The target is the XisI protein of an unclassified Alkalinema, or possibly one domain of it. The site bound by the antibody Fv takes in an acidic loop, the strands nearby and several short stretches of helix. All structures here are computed, and each effect on binding comes from a calculation rather than an experiment.

Target sequence: MERLEQYRDIITALLAEYAGGEVVQADSEIQTIYDRDRDHYQLVSLGWQGNRRFYSVLMNLDIKNGKVWIQRNETDRLTAQALVERGVRKEDIVLGLQPEYARADTGYSIA

Starting design: VH: EVQLVESGGGLIQPGGSLRLSCAASGLFIGVHYMHWVRQAPGKGLEWVSVLGMRRKPSYADSVKGRFTISRNNSKNTLYLQMNSLRAEDTAIYYCARSAEGGLKSWGQGTLVTVSS VL: DIQMTQSPSSVSASVGDRVTITCRASQGDSSGFAWYQQKPGKAPQLLIYAGKFRPSGVPPRFSGSGSGTDFTLTITSLQPEDFASYYCQQRYLLSRITFGGGTKVEIK

Backbone model:
Amino acid sequence: MERLEQYRDIITALLAEYAGGEVVQADSEIQTIYDRDRDHYQLVSLGWQGNRRFYSVLMNLDIKNGKVWIQRNETDRLTAQALVERGVRKEDIVLGLQPEYARADTGYSIA
Amino acid sequence: EVQLVESGGGLIQPGGSLRLSCAASGLFIGVHYMHWVRQAPGKGLEWVSVLGMRRKPSYADSVKGRFTISRNNSKNTLYLQMNSLRAEDTAIYYCARSAEGGLKSWGQGTLVTVSS
Amino acid sequence: DIQMTQSPSSVSASVGDRVTITCRASQGDSSGFAWYQQKPGKAPQLLIYAGKFRPSGVPPRFSGSGSGTDFTLTITSLQPEDFASYYCQQRYLLSRITFGGGTKVEIK
């Protein structure tokens, strides 16, 4: 079984779940943006508060050298734990938000 | 430069009701997980409630059935409706935004005093 | 529901001392673990998240360590402004947030 394709499926399913009850507010939306060719996956929020524009990447996951990189998480979700529960091996998860020296002793991969 | 400002605290009799507000700026609360946390005078922190992008809120057992968390996205404001207040609900109430596994932004709090 | 044991409940120390505060959580791991500092009369502030990472603006004398269910906050070279209460927090998956009982650090 191709593990890389399994991880792509897990990531896209996870992001669709995070976005899947589309926020029921008239002034905002949540988008999932998948680039399966280069393995970039985003959850993006955008909208308006009165005349103020909001646009923010809430979550960014990449696959790099067969490992899932958590590059941004502005959500309440414990994304590393959620990936493990869905079948991503801990050794295949990288806390990309942190510099390499800080990733030691986390239970996840350094790179 | 996220700012959270609570209001609506005050003195209330047991059994009464009060609505707290948390006005937010620098973010759109409709796409974030927002929490209420309280602290009785001289005591530690106690988590109260959360409201996120999913519409099903969660509550601490001590307040479930009496408190309701909600928000108005047009006003970018989080609310806590507190009913059937008890003396043990006396506390400073903070709103906070979670990100990356922690409560990253906090308001300065609003005091609720429940006494006869 | 997570049970938290935070110790000590208070500590008196001198400027320049090393202070260690511990928490044990009944479940969870580092990704849901945080430390907060609360100065008298102020709101809490995030000090350490995901067990060991400092937010921008937190001095390097604060460090988090630990694994599994046992976590430690260390303050190296205690400063006068570090007089405060410190709280740990654990959350696992979609569980509720649980705070430790707190540690009051008093400067002699």

Residues are numbered sequentially along each chain, not by an antibody convention.

## Step 1: light-chain position 54

Mutating light-chain Arg54 to Phe is predicted to leave affinity about as it is. Neither residue makes a lasting contact from this CDR-L2 position. Nearby, light-chain Phe53 trades target Leu95 for Pro99, and light-chain Tyr49 and Lys52 lose hydrogen bonds to target Gln98 and Ala102, respectively. The starting design is retained.

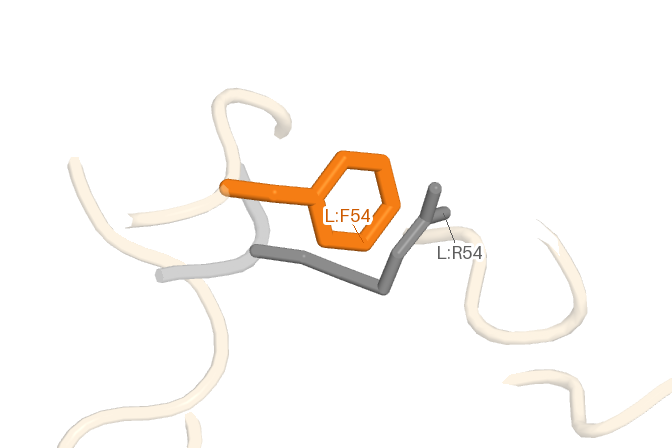
Light-chain Arg54 to Phe, with the old side chain gray and the new one orange; target residues, blue in these close-ups, are too distant to appear here. Only one of the repeated predictions is pictured each time, with dashes for its possible hydrogen bonds; the description keeps to bonds found in a majority of the models.

## Step 2: heavy-chain positions 54 and 98

Judged against the starting design, heavy-chain Arg54 to Asp with Ser98 to Arg confers greatly diminished predicted binding. The variant cannot be placed reliably on the target. Asp54 might have relieved repulsion from target Arg77, but the small Ser98, which hydrogen-bonds to target Asp76, may occupy a space too tight for arginine. Neither mutation can be blamed individually.

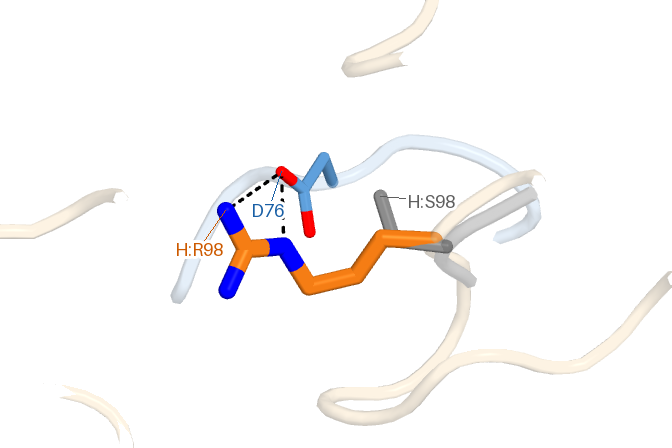
Heavy-chain Ser98 to Arg, beside target Asp76.

## Step 3: heavy-chain position 33 and light-chain position 53

For heavy-chain Tyr33 to Arg with light-chain Phe53 to Leu, the computed verdict is favorable. Arg33 still lies against target Asp76 and adds a salt bridge that tyrosine cannot make. Leu53 keeps target Leu95 and Gln98 but gives up Ala102. The binder also repositions: heavy-chain Arg97 gains a hydrogen bond to the target Glu74 backbone, and light-chain Asp29 leaves target Gln81. Charge pairing plausibly helps, though the credit cannot be divided. Both mutations are carried forward.

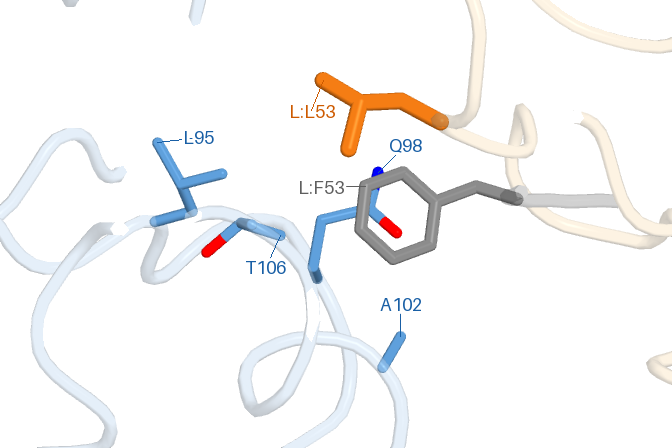
Light-chain Phe53 to Leu, among target Leu95, Gln98, Ala102 and Thr106.

## Step 4: heavy-chain position 101

The heavy-chain Gly101 to His mutation sharply reduces predicted affinity. Gly101, in CDR-H3, only grazes target Leu78, and the variant yields no dependable binding arrangement. The loop may need glycine's backbone freedom, or may lack room for a ring.

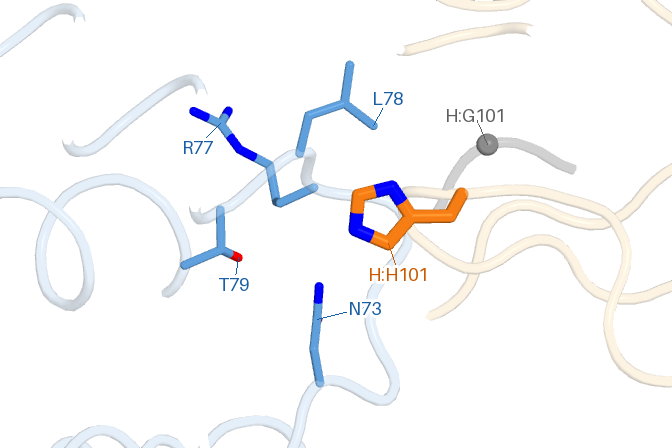
Heavy-chain Gly101 to His, with the variant laid onto the earlier pose beside target Asn73, Arg77, Leu78 and Thr79.

## Step 5: light-chain position 49

After light-chain Tyr49 to Thr, the binder is expected to hold the target more loosely than the best design so far. This framework tyrosine hydrogen-bonds to target Gln98. Threonine also has a hydroxyl but is probably too short to reach, and contacts gained elsewhere with target Glu74 and Asp76 do not compensate.

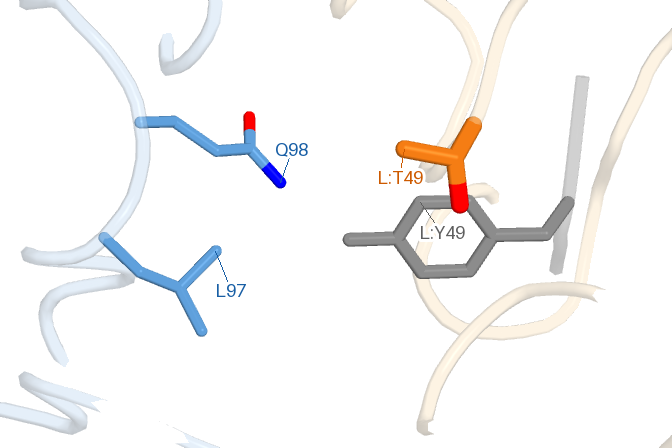
Light-chain Tyr49 to Thr, near target Leu97 and Gln98.

## Step 6: heavy-chain position 54 and light-chain position 91

Heavy-chain Arg54 to Ser with light-chain Arg91 to Tyr weakens predicted affinity. Ser54 loses the arginine's contact with target Gly21 and Glu22, although heavy-chain Arg55 now pairs with Glu22. Tyr91 gives up a marginal contact with target Asp76 and Leu78. Both mutations remove positive charge near acidic residues, so either could contribute.

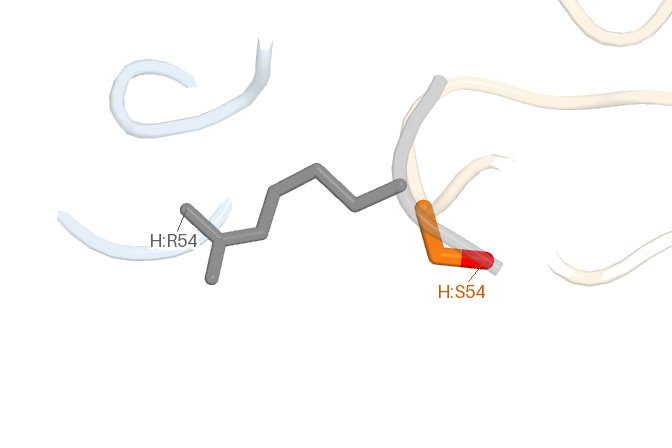
Heavy-chain Arg54 to Ser, with the old binder laid onto the new pose and no target residue near enough to draw.

## Step 7: heavy-chain position 97

Against the best design so far, heavy-chain Arg97 to Met confers much poorer modelled binding. Arg97 forms a salt bridge with target Glu74 and hydrogen-bonds to its backbone. Methionine is long but uncharged and can supply neither interaction, which likely explains why no credible complex emerges.

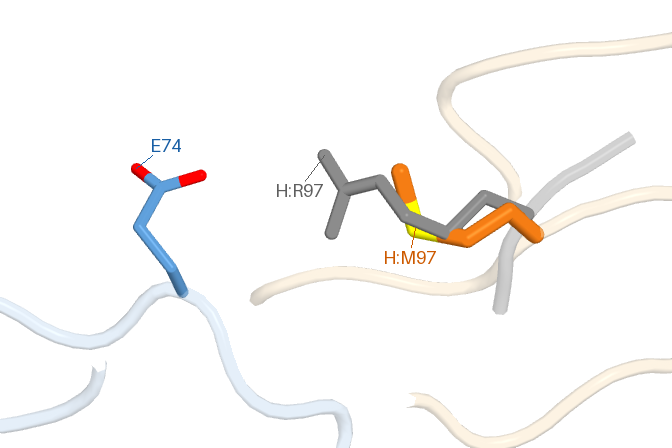
Heavy-chain Arg97 to Met, beside target Glu74.

## Step 8: light-chain positions 49 and 52

For light-chain Tyr49 to Leu with Lys52 to Tyr, the predicted verdict is unfavorable. Leu49 cannot hydrogen-bond to target Gln98. Tyr52 stays against target Thr106 but loses the lysine's bond to the Asp105 backbone, and heavy-chain Glu100 loses its bond to target Asn73. The cost may lie in any of these polar contacts.

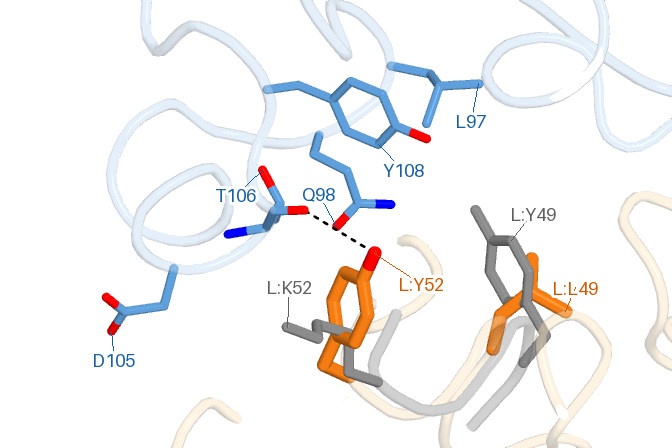
Light-chain Tyr49 to Leu and Lys52 to Tyr, near target Gln98, Asp105 and Thr106.

## Step 9: heavy-chain position 100

The heavy-chain Glu100 to Asp mutation greatly reduces computed affinity. Glu100 hydrogen-bonds to target Asn73, pairs backbone to backbone with Thr75 and rests against Leu78. Aspartate keeps the charge but is a methylene shorter, and its placement on the target becomes uncertain. Reach and shape therefore seem to matter beyond charge.

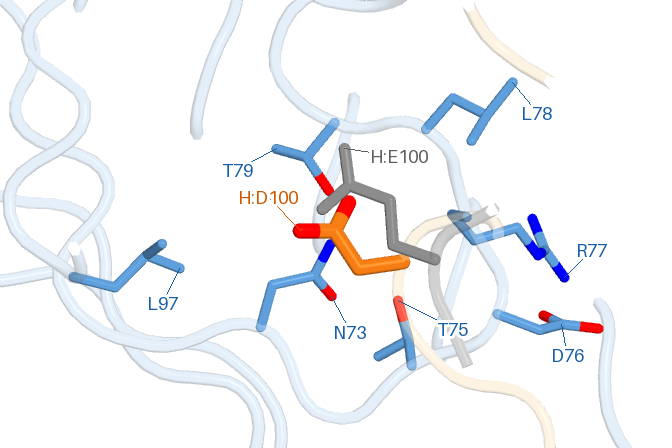
Heavy-chain Glu100 to Asp, among target Asn73, Thr75, Asp76 and Leu78.

## Step 10: light-chain positions 49 and 54

After light-chain Tyr49 to Asn and Arg54 to Trp, the binder is predicted to hold on more loosely. Trp54 reaches target Ala102 but lacks the backbone hydrogen bond that Arg54 now makes to target Gln98. Asn49 also loses Gln98, and light-chain Lys52 releases target Asp105. The effect of tryptophan cannot be separated from the loss of Tyr49.

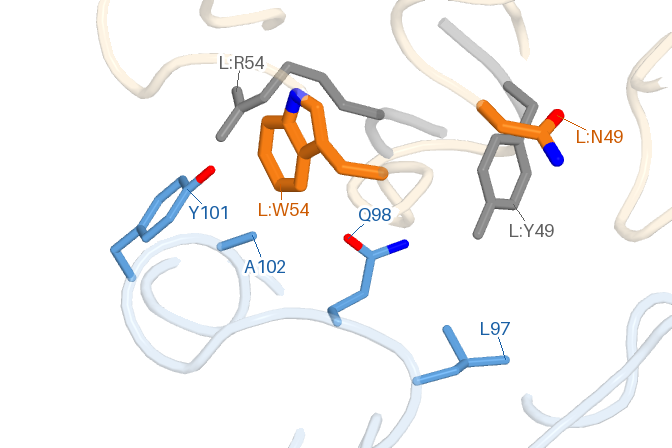
Light-chain Tyr49 to Asn and Arg54 to Trp, near target Gln98, Tyr101 and Ala102.

## Step 11: CDR-H3 and CDR-L2

Heavy-chain Ala99 to Ser and Glu100 to Tyr, with light-chain Leu53 to Arg and Arg54 to Ser, severely weaken predicted affinity. No trustworthy complex remains to inspect. Replacing Glu100 is a reasonable suspect given step 9, but Arg53 also puts a charge where leucine met hydrophobic target Leu95.

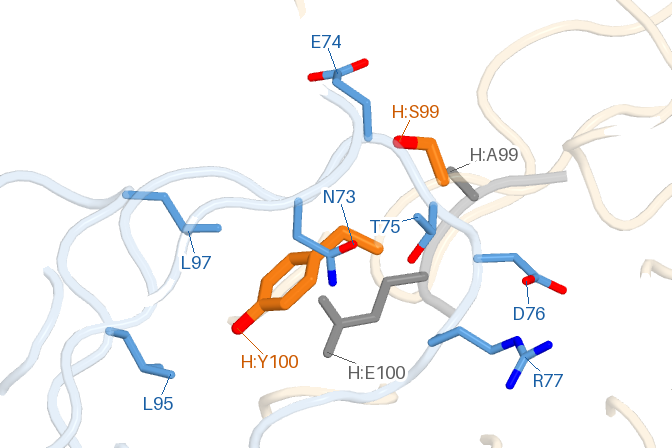
Heavy-chain Ala99 to Ser and Glu100 to Tyr, beside target Asn73, Glu74, Thr75 and Asp76.

## Step 12: light-chain position 54

Judged against the best design so far, light-chain Arg54 to Phe confers greatly improved predicted binding. Phe54 keeps the backbone hydrogen bond to target Gln98 and lies against Ala102, while light-chain Pro60 meets target Tyr101. The same mutation was neutral in step 1, so the changes of step 3 appear to have brought this nonpolar helical surface within its reach. Phe54 is carried forward.

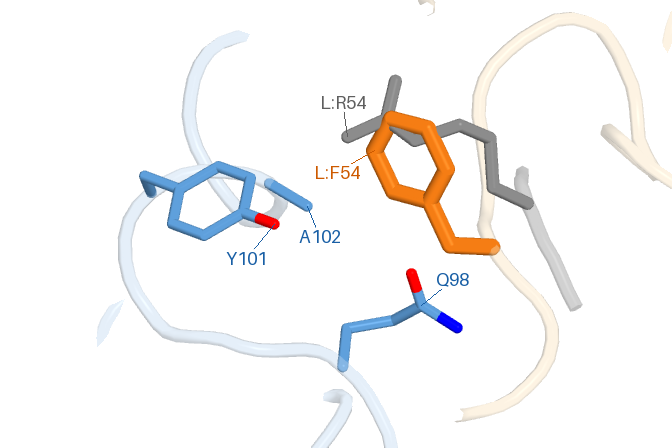
Light-chain Arg54 to Phe, beside target Gln98, Tyr101 and Ala102.

## Step 13: heavy-chain positions 30, 31, 53 and 99

For heavy-chain Gly30 to Asn, Val31 to Phe, Met53 to Arg and Ala99 to Val, the modelled verdict is favorable. Asn30 turns a glancing contact into a hydrogen bond with the target Glu22 backbone. Phe31 keeps target Ile30, exchanges Leu58 for Gly21 and Val23, and bonds through its backbone to Tyr18. Arg53 moves from target Glu22 to lie against Tyr18 and bond to its backbone, while Val99 meets target Glu74.

Elsewhere, heavy-chain Gly26 replaces heavy-chain Asn76 as the partner of target Gln49. The larger side chains seem to fill the interface better, though none is tested alone. All four are carried forward.

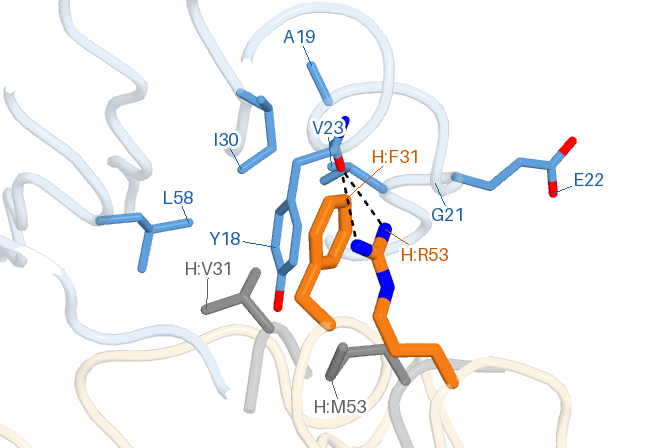
Heavy-chain Val31 to Phe and Met53 to Arg, among target Tyr18, Gly21, Glu22, Val23 and Ile30.

## Step 14: heavy-chain position 101 and light-chain position 31

Heavy-chain Gly101 to Pro with light-chain Ser31 to Asp strongly reduces predicted affinity. The Gly101 backbone now hydrogen-bonds to target Asp76, and proline has no amide hydrogen to offer. That bond disappears, as do those from heavy-chain Ser98 and Glu100 to Asp76. Asp31, like serine, only skims target Leu78 and Gln81, making proline the likelier cause.

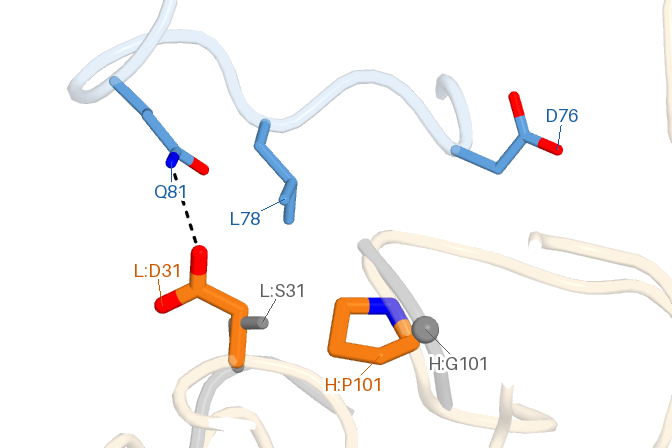
Heavy-chain Gly101 to Pro and light-chain Ser31 to Asp, near target Asp76, Leu78 and Gln81.

## Step 15: heavy-chain position 31

After heavy-chain Phe31 to Tyr, the binder is expected to hold on about as tightly as before. Tyrosine retains the backbone bond to target Tyr18 and the contact with Ile30, but loses Gly21 and Val23, apparently at little cost. Phe31 stays.

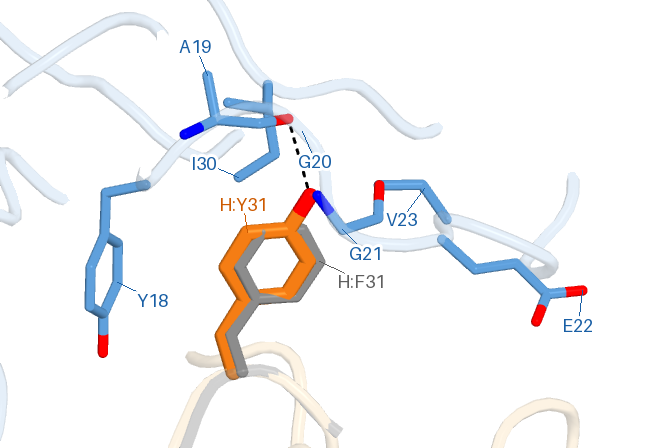
Heavy-chain Phe31 to Tyr, among target Tyr18, Gly21, Val23 and Ile30.

## Step 16: light-chain position 49

Light-chain Tyr49 to Leu, now made alone, weakens computed affinity. The hydrogen bond to target Gln98 is lost again, along with heavy-chain contacts to target Val23 and Leu78. Since threonine also falls short, the position appears to need a long side chain with a polar tip.

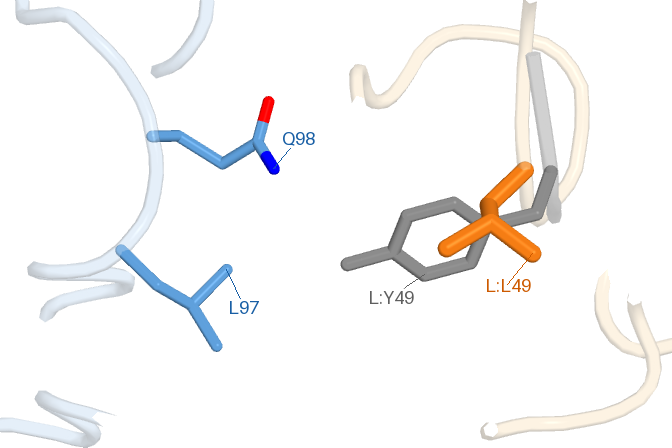
Light-chain Tyr49 to Leu, near target Leu97 and Gln98.

## Step 17: heavy-chain position 26

Compared with the best design so far, heavy-chain Gly26 to Ser confers essentially no change in predicted binding. Serine gives up the backbone bond to target Gln49 and merely brushes target Phe54 and Ser56, suggesting a tolerant edge of the interface. Gly26 stays.

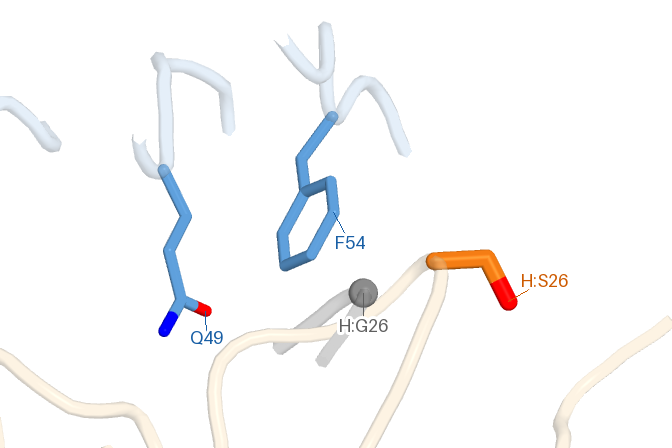
Heavy-chain Gly26 to Ser, near target Gln49 and Phe54.

## Step 18: heavy-chain position 31 and light-chain position 53

For heavy-chain Phe31 to Leu with light-chain Leu53 to Trp, the predicted verdict is unfavorable. Leu31 keeps only target Ile30, losing Gly21, Val23 and the backbone bond to Tyr18 that tyrosine preserved. Trp53 adds target Thr106 to Leu95 and Gln98. Losing the ring at position 31 may be responsible, but tryptophan's bulk cannot be excluded.

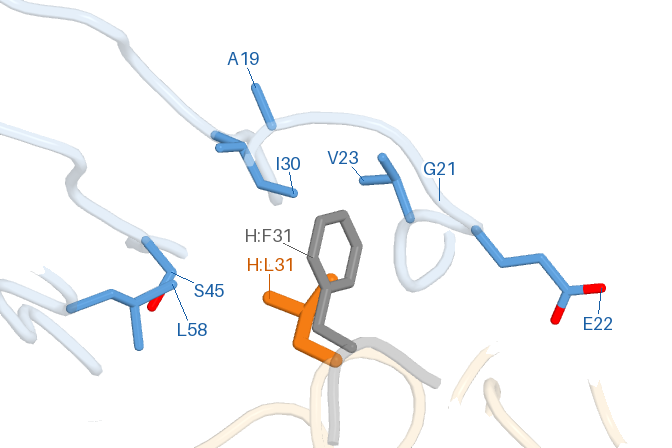
Heavy-chain Phe31 to Leu, among target Gly21, Val23, Ile30 and Leu58.

## What the predictions favor

The best design overall is that of step 13, which includes the mutations of steps 3 and 12 and is predicted to bind far better than the starting design.

Final design: VH: EVQLVESGGGLIQPGGSLRLSCAASGLFINFHRMHWVRQAPGKGLEWVSVLGRRRKPSYADSVKGRFTISRNNSKNTLYLQMNSLRAEDTAIYYCARSVEGGLKSWGQGTLVTVSS VL: DIQMTQSPSSVSASVGDRVTITCRASQGDSSGFAWYQQKPGKAPQLLIYAGKLFPSGVPPRFSGSGSGTDFTLTITSLQPEDFASYYCQQRYLLSRITFGGGTKVEIK

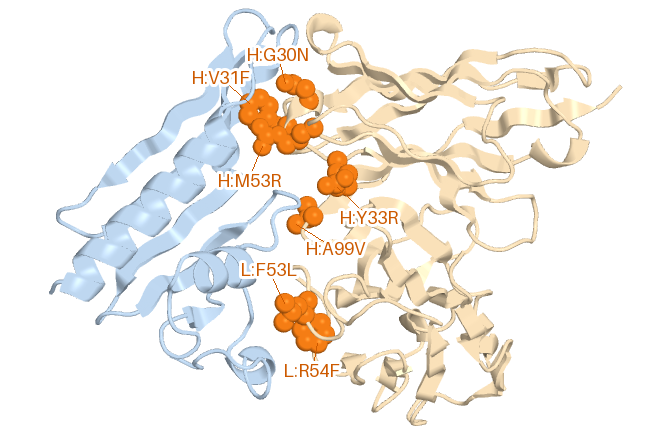
The final complex, with the target pale blue, the binder pale orange and side chains that differ from the start as orange spheres.

At the target's acidic loop, the predictions favor positive charge: heavy-chain Arg97 and Lys104 pair with Glu74, and heavy-chain Arg33 and light-chain Arg91 with Asp76. They also favor a closely fitted CDR-H3, with a small hydrogen-bonding Ser98, a full-length Glu100 and glycine at 101.

On one flank, light-chain Tyr49 bonds to target Gln98, while nonpolar Leu53 and Phe54 meet target Leu95 and Ala102, although Phe54 helps only after the mutations of step 3. On the other, heavy-chain Phe28 and an aromatic residue at 31 cover the surface around target Ile30, and heavy-chain Asn30 and Arg53 bond to exposed target backbone.

The changes to avoid are neutralizing heavy-chain Arg97, shortening heavy-chain Glu100, replacing heavy-chain Gly101 with a bulky or rigid residue, and exchanging light-chain Tyr49 for a side chain that cannot bond to target Gln98.